A binder for this site on the DUF5063 domain-containing protein from Flavobacteriaceae faced a mixed chemical problem. Helices and loops placed aromatic side chains, which favor burial, among charged and polar groups, which give up water at a cost unless they find new partners. All structures and binding outcomes described here were predicted by a computational model, and none was measured.

Target sequence: MSKLRKLIDEITEFGINPKVELTDKTDVLKNLLVGIYSEFLNVEFEFDETDYDEEPDFNYNEIKENVKSNFPNFDWYSMVLDSNKMEPNIEIGIGDELDDLADIIKDLLAVKWRMDNTSKNDALWHFEFSMRTHSEQHLVDLLKRLKDRNE

Starting minibinder, 91 residues: GREEVKVYVKLPDADEEDVKELLDFLKSKGVIVLSKSKKYGGDYSVYMLLRDENGEYLSPEEIKELLSEKYEVEVKQESDKYILLILRKKQ

Predicted starting complex, target first:
Amino acid sequence: MSKLRKLIDEITEFGINPKVELTDKTDVLKNLLVGIYSEFLNVEFEFDETDYDEEPDFNYNEIKENVKSNFPNFDWYSMVLDSNKMEPNIEIGIGDELDDLADIIKDLLAVKWRMDNTSKNDALWHFEFSMRTHSEQHLVDLLKRLKDRNE
Amino acid sequence: GREEVKVYVKLPDADEEDVKELLDFLKSKGVIVLSKSKKYGGDYSVYMLLRDENGEYLSPEEIKELLSEKYEVEVKQESDKYILLILRKKQ
């Protein structure tokens, strides 16, 4: 948990602090995304059946504006939507670096809140659940995009 | 016994009543259900652990077959340990 918590604390700063004081923010972000994905692929927990209060509604637009402040060159990019399809059925879509990171951070803020306010198992469940059903695709798309990005 | 299979379901354009309908259907078939759910925009995502009357975890094949009785089932991901499905009401 402390490793996952440190990763969450660091990456969510880009969404709650409009001016993170770091050199090479993109390289730092890449490392954080890889670390988070590794934690997701290896997460273990016991299902906690307790009904807890919901986390606060973290404001997506505020998170996105802070991300934009830290990464002013983040923009749209092209991607293949379904790698199982070949010509003539290839589908090309549009990704958004700001949306990807804001969605990831919003989900991780909910995980962080549960780490502080519910149980360890509930927080780990929420981490896996939100990654599996929502933010994993944003994370892998963003990583691929960051690799391809011309600096 | 049999290995745990985590079941992730996405219900497009759904509310709390649609989640209850899903859970009630499974229970009506004798399935023991542990679940939590969360709304993402207009969709509901549902996490479930599903066991039969003997307490044994349902296999991915059994889960798909059972849910196909009531829903159109789209399989997004599947492994030995989990299955991710989109469930839509039948026409």
């Amino acid at each position: 948990m402390s490793k996952l918590r440190k990763l969450i604390d660091e990456i969510t700063e880009f969404g709650i602090n409009p001016k993170v004081e770091l050199t090479d923010k993109t390289d730092v972000l890449k490392n954080l995304l890889v670390g988070i994905y590794s934690e997701f692929l290896n997460v273990e927990f016991e299902f906690d059946e307790t009904d807890y209060d919901e986390e606060p509604d973290f404001n997506y637009n505020e998170i996105k504006e802070n991300v934009k402040s830290n990464f002013p060159n983040f923009d749209w990019y092209s991607m293949v939507l379904d790698s199982n399809k070949m010509e003539p059925n290839i589908e090309i879509g549009i990704g958004d670096e700001l949306d990807d990171l804001a969605d990831i951070i919003k989900d991780l803020l909910a995980v962080k809140w549960r780490m502080d306010n519910t149980s360890k198992n509930d927080a780990l469940w929420h981490f896996e659940f939100s990654m599996r059903t929502h933010s994993e695709q944003h994370l892998v798309d963003l990583l691929k995009r960051l690799k391809d990005r011309n600096e | 016994g049999r290995e745990e299979v985590k079941v992730y379901v996405k219900l497009p354009d759904a509310d709390e009543e649609d989640v209850k309908e899903l859970l009630d259907f499974l229970k009506s078939k004798g399935v023991i259900v542990l679940s939590k759910s969360k709304k993402y925009g207009g969709d509901y995502s549902v996490y479930m652990l599903l066991r039969d009357e003997n307490g044994e975890y349902l296999s991915p094949e059994e889960i798909k077959e059972l849910l196909s009785e009531k829903y159109e089932v789209e399989v997004k991901q599947e492994s030995d340990k989990y299955i991710l499905l989109i469930l839509r009401k039948k026409q």

The binder met the site with its β-strands. Each candidate was made from, and compared with, the best design up to that point, called the parent sequence.

## Candidate 1: position 38

With p.Lys38Gln, predicted binding went up. On strand 2, lysine had formed a salt bridge with target Glu55 and rested against His126 and Phe129. Glutamine kept the Phe129 contact and hydrogen-bonded to Glu55 and His126, suggesting that a neutral amide suited this partly aromatic spot. The mutation was carried forward.

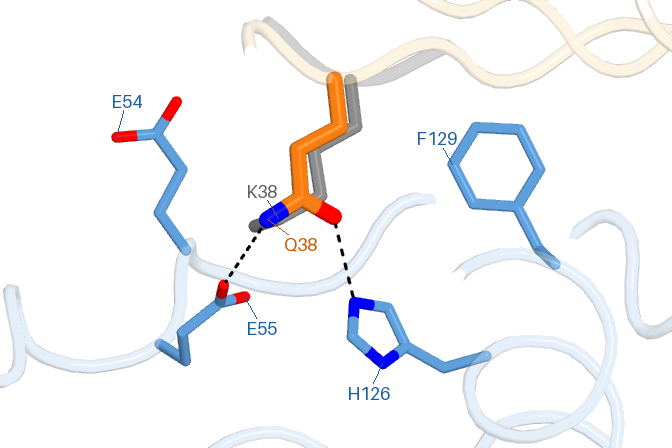
The p.Lys38Gln site, with the old side chain in gray, the new one in orange, and target Glu55, His126 and Phe129 in blue. Dashes in these pictures mark polar contacts in a single prediction; the text follows the consensus of the predictions, so the two can differ.

## Candidate 2: positions 8 and 82

Applied to this binder, p.Tyr8His/p.Tyr82Glu was predicted to be highly detrimental to binding. Tyr8, on strand 1, had hydrogen-bonded to target Glu128 and lain against Phe129, Arg132 and Thr133, while Tyr82, on strand 5, had packed against and hydrogen-bonded to Arg132. The candidate could not be placed reliably on the target. Losing both tyrosines around Arg132 was a plausible cause.

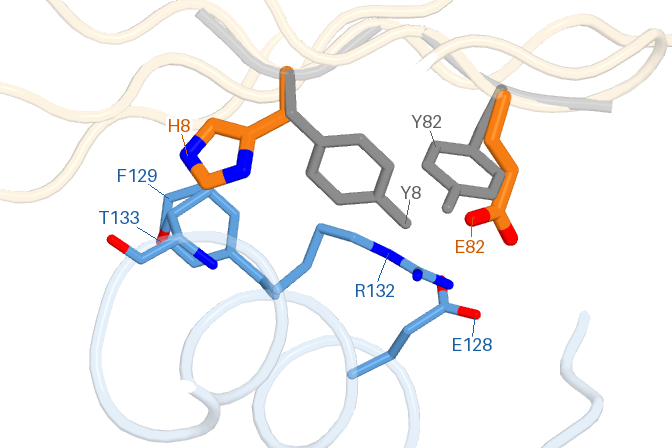
The p.Tyr8His/p.Tyr82Glu candidate laid onto the earlier pose, with target Glu128, Phe129, Arg132 and Thr133.

## Candidate 3: positions 35, 47 and 84

For this binder, p.Ser35Thr/p.Tyr47Phe/p.Leu84Gln was roughly binding-neutral in the prediction. Without its hydroxyl, binder ring 47 on strand 3 still met target Phe47, Trp125 and Phe129, and residue 35 still only grazed target Phe47. Gln84 replaced a marginal contact with a hydrogen bond to the target's Arg132 backbone, but binder Lys10 lost its bond to the Thr133 backbone, perhaps offsetting the gain. The parent sequence was retained.

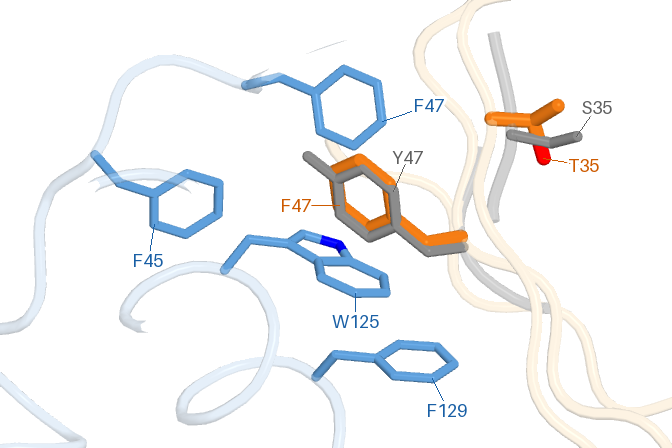
Mutations p.Ser35Thr/p.Tyr47Phe beside target Phe45, Phe47, Trp125 and Phe129.

## Candidate 4: positions 8 and 34

With p.Tyr8Arg/p.Leu34Ala, computed binding fell steeply, and no dependable complex emerged. Arginine replaced a well-packed ring with a positive charge near target Arg132, while alanine shortened a strand 2 side chain that had touched target Phe47 and Glu49. Repulsion or lost packing could have been responsible, and neither mutation was kept.

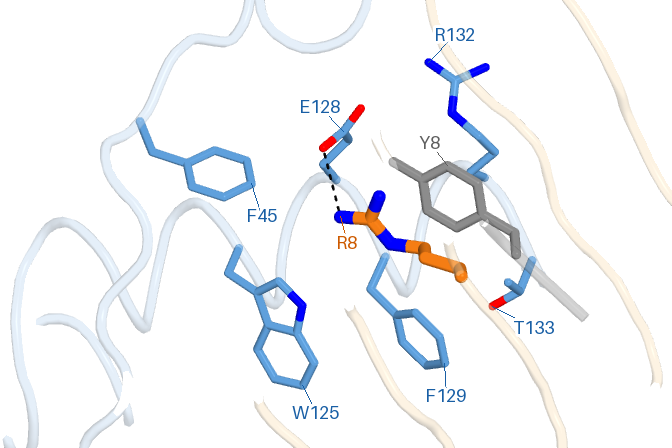
Mutation p.Tyr8Arg near target Glu128, Phe129, Arg132 and Thr133.

## Candidate 5: positions 10, 34 and 84

The combination p.Lys10Met/p.Leu34Tyr/p.Leu84His was predicted to be severely detrimental and was discarded. Methionine could not supply Lys10's hydrogen bond to the target's Thr133 backbone, and binder Lys36 lost its bond to the Thr50 backbone. Tyr34 met the same loop residues as leucine had, and His84 only brushed target Arg132, so apparently little repaid those losses.

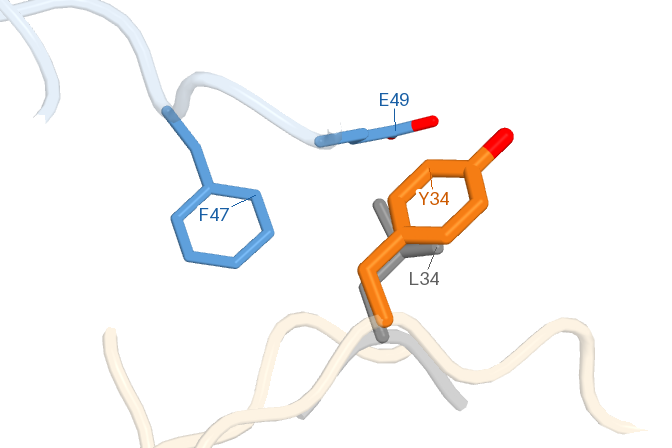
Mutation p.Leu34Tyr with target Phe47 and Glu49.

## Candidate 6: positions 37 and 45

For this binder, p.Ser37Tyr/p.Ser45Ala helped predicted binding, and both mutations entered the parent sequence. Ser37 had skimmed target Phe129, whereas Tyr37 made no lasting contact. On strand 3, Ala45 sat against target Phe129 and Thr133 as serine had. A methyl group probably suited that surface better than a hydroxyl, although the two effects were not separated.

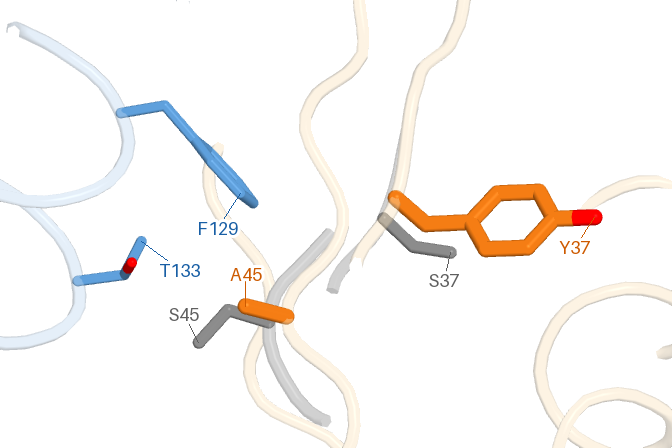
Mutations p.Ser37Tyr/p.Ser45Ala with target Phe129 and Thr133.

## Candidate 7: position 45

With p.Ala45Gly, modelled binding dropped sharply. Removing the methyl group lost the contact with target Thr133 and nearly all of that with Phe129, although binder Tyr40 now reached Phe129. Glycine may have left a void and loosened the strand. Alanine stayed.

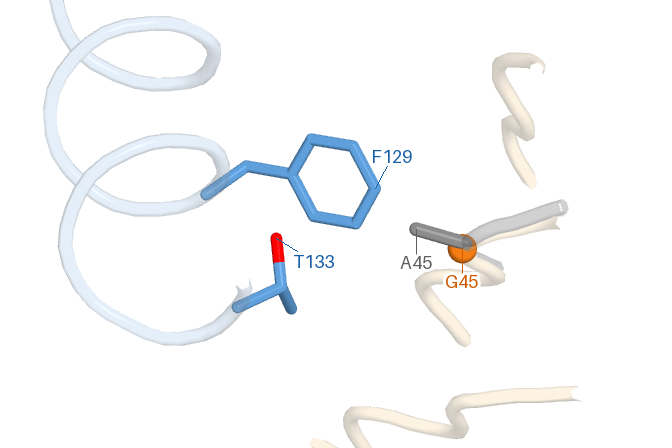
Mutation p.Ala45Gly opposite target Phe129 and Thr133.

## Candidate 8: position 36

Applied to this binder, p.Lys36Asn was predicted to be strongly detrimental, leaving no trustworthy bound arrangement. From strand 2, lysine had lain against target Phe47 and Trp125, hydrogen-bonded to the backbone of Asp48 and Thr50, and formed a salt bridge with Asp122. Asparagine presumably lacked the reach and charge to engage loop and helix together. Lysine was retained.

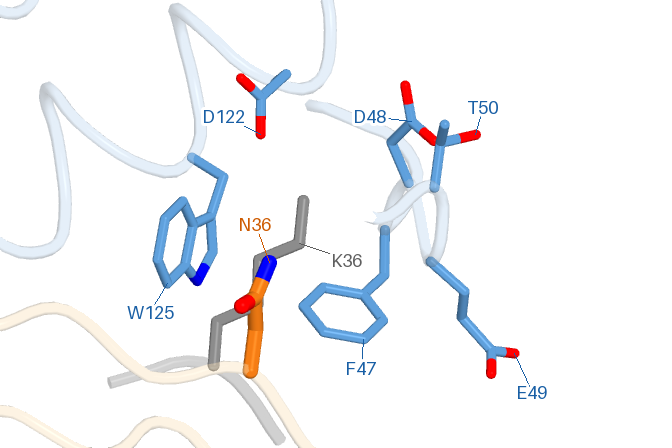
Mutation p.Lys36Asn among target Phe47, Asp48, Thr50, Asp122 and Trp125.

## Candidate 9: positions 34, 40 and 47

For this binder, p.Leu34Phe/p.Tyr40Glu/p.Tyr47Leu greatly hindered predicted binding and was set aside. Leu34 had touched target Glu49, Tyr40 had met His134, and Tyr47 had fitted against the target's aromatic cluster of Phe47, Trp125 and Phe129. Lost ring packing may have mattered, but the candidate's placement was too uncertain to identify a cause.

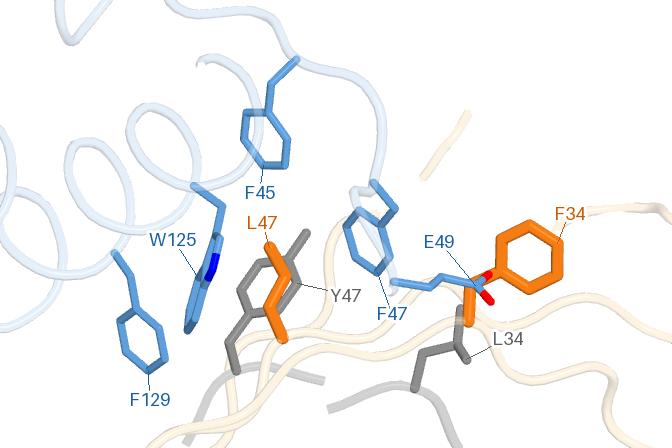
Mutations p.Leu34Phe/p.Tyr47Leu near target Phe47, Glu49, Trp125 and Phe129.

## Candidate 10: position 49

With p.Leu49Phe, predicted binding went far down, so leucine stayed. Both side chains reached from strand 3 to target Phe47, and binder Tyr40 gained a contact with Ser130. The contacts did not explain the decline.

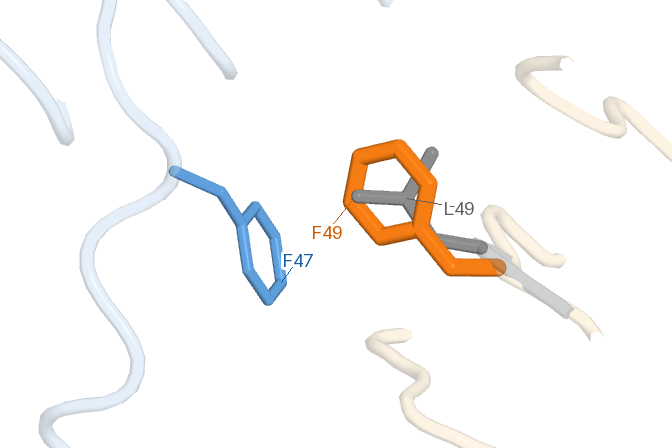
Mutation p.Leu49Phe beside target Phe47.

## Candidate 11: positions 34 and 38

The pair p.Leu34Tyr/p.Gln38Tyr was predicted to be very detrimental and was not kept. Leu34 had contacted target Glu49, while Gln38 had hydrogen-bonded to His126 and leaned on Phe129. No convincing complex formed in the model, possibly because the added rings crowded strand 2 against the target.

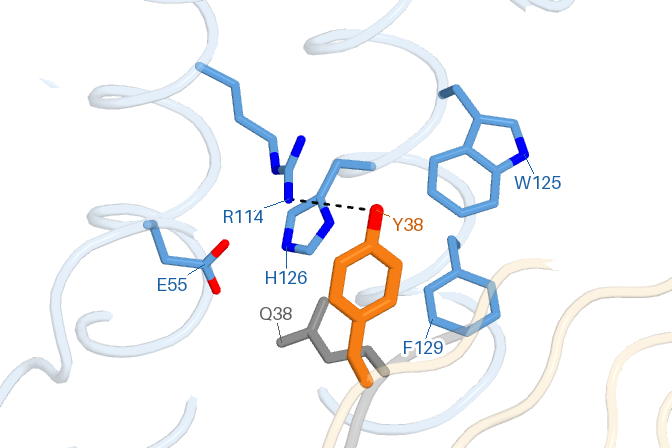
Mutation p.Gln38Tyr with target Glu55, Arg114, Trp125, His126 and Phe129.

## Candidate 12: positions 34, 60 and 82

For this binder, p.Leu34Val/p.Pro60Lys/p.Tyr82Trp helped computed binding, and all three were carried forward. Val34 touched target Phe47 as well as Glu49. Trp82 gave up tyrosine's hydrogen bond to target Arg132 but still lay against it, and residue 60, in helix 2, made no persistent contact in either form. Valine's preference for strands or the broader ring beside arginine could have contributed, but neither was tested alone.

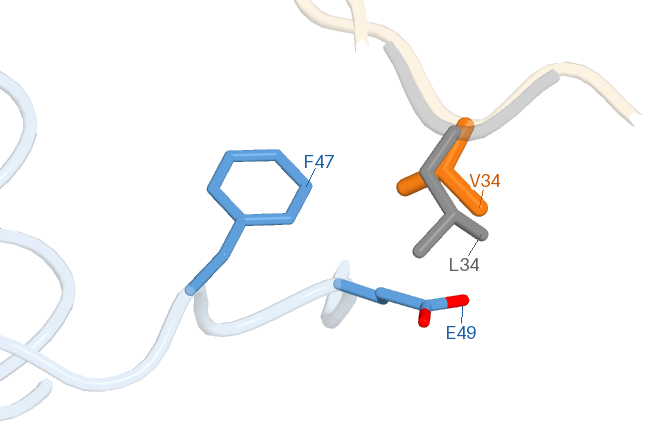
Mutation p.Leu34Val next to target Phe47 and Glu49.

## Candidate 13: positions 6, 32 and 47

With p.Lys6Gln/p.Ile32Lys/p.Tyr47Phe, predicted binding rose, giving a new parent sequence. On strand 1, residue 6 traded a salt bridge with target Glu128 for contact with Phe45. Binder Phe47 also reached target Phe45 while keeping its aromatic partners, and residue 32 remained without stable contact. Binder Tyr8, Lys10 and Tyr40 gained packing against Glu128, Thr133 and Ser130, respectively, while Lys36 lost it against Glu49. Wider packing may have explained the gain, but p.Tyr47Phe, earlier part of a neutral candidate, could not be credited alone.

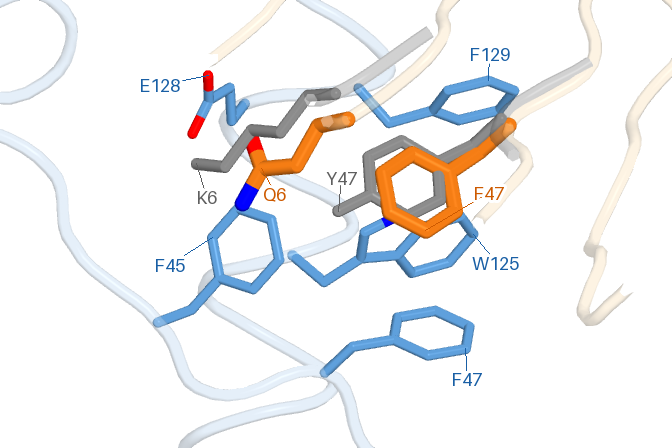
Mutations p.Lys6Gln/p.Tyr47Phe with target Phe45, Phe47, Trp125, Glu128 and Phe129.

## Candidate 14: position 38

Applied to this binder, the reversion p.Gln38Lys was predicted to be detrimental. Lysine regained the salt bridge with target Glu55 and kept both the His126 hydrogen bond and the Phe129 contact, but binder Gln6 and Phe47 lost touch with target Phe45. The ion pair may not have repaid the cost of desolvating a charge. Glutamine was retained.

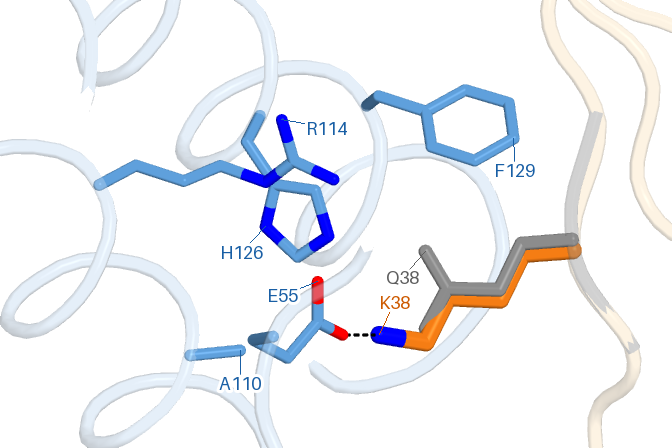
Mutation p.Gln38Lys near target Glu55, Arg114, His126 and Phe129.

## Candidate 15: positions 6, 10 and 45

For this binder, p.Gln6Leu/p.Lys10Thr/p.Ala45Trp severely hindered predicted binding and was discarded. Leu6 preserved the contact with target Phe45, but Thr10 lost lysine's hold on Thr133. Trp45 still met target Phe129 and Thr133, while binder Tyr40 gained contact with Phe129 and Lys36 lost its bond to the Asp48 backbone. The missing hydrogen bonds, or tryptophan wedging the surfaces apart, could have accounted for the result.

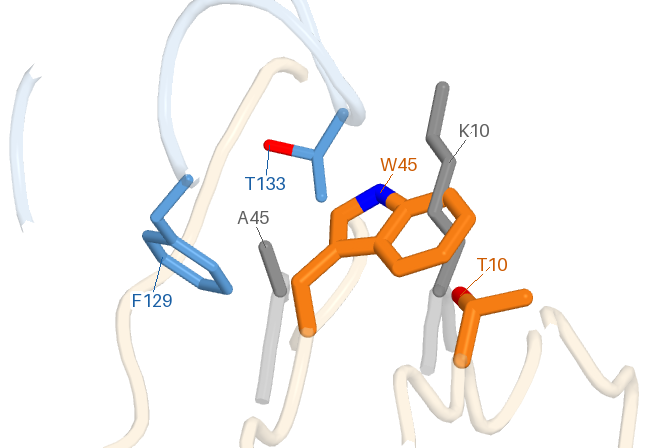
Mutations p.Lys10Thr/p.Ala45Trp with target Phe129 and Thr133.

## The resulting design

Candidate 13 was the best overall. It was predicted to bind far better than the starting design, through a confidently modelled interface.

Final sequence: GREEVQVYVKLPDADEEDVKELLDFLKSKGVKVVSKYQKYGGDYAVFMLLRDENGEYLSKEEIKELLSEKYEVEVKQESDKWILLILRKKQ

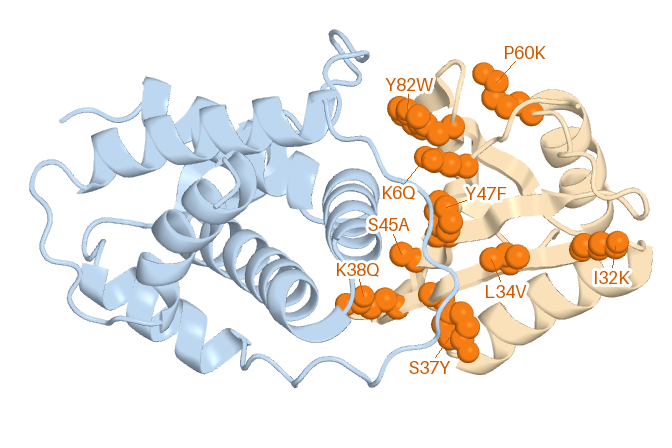
The final complex, with the target in pale blue, the binder in pale orange and side chains that differ from the start as orange spheres.

The predictions favored a binder that covered the target's aromatic cluster and secured the polar groups around it. Long, positively charged Lys36 joined the target's loop backbone to Asp122, and Lys10 reached the backbone of Thr133. Rings at binder positions 8 and 47 shared target Phe129, while those at 40 and 82 met His134 and Arg132, although the evidence for these rings and for Lys10 came from combined mutations. Single mutations supported lysine at binder position 36, neutral glutamine at 38, a small methyl group at 45 and leucine at 49. Compact Val34 and uncharged Gln6 belonged to favorable combinations.

The predictions disfavored asparagine at binder position 36, glycine at 45, phenylalanine at 49 and, despite its salt bridge, lysine at 38. With less certain attribution, they also argued against replacing Tyr8 or Lys10 and against placing bulky rings at 34, 38 or 45.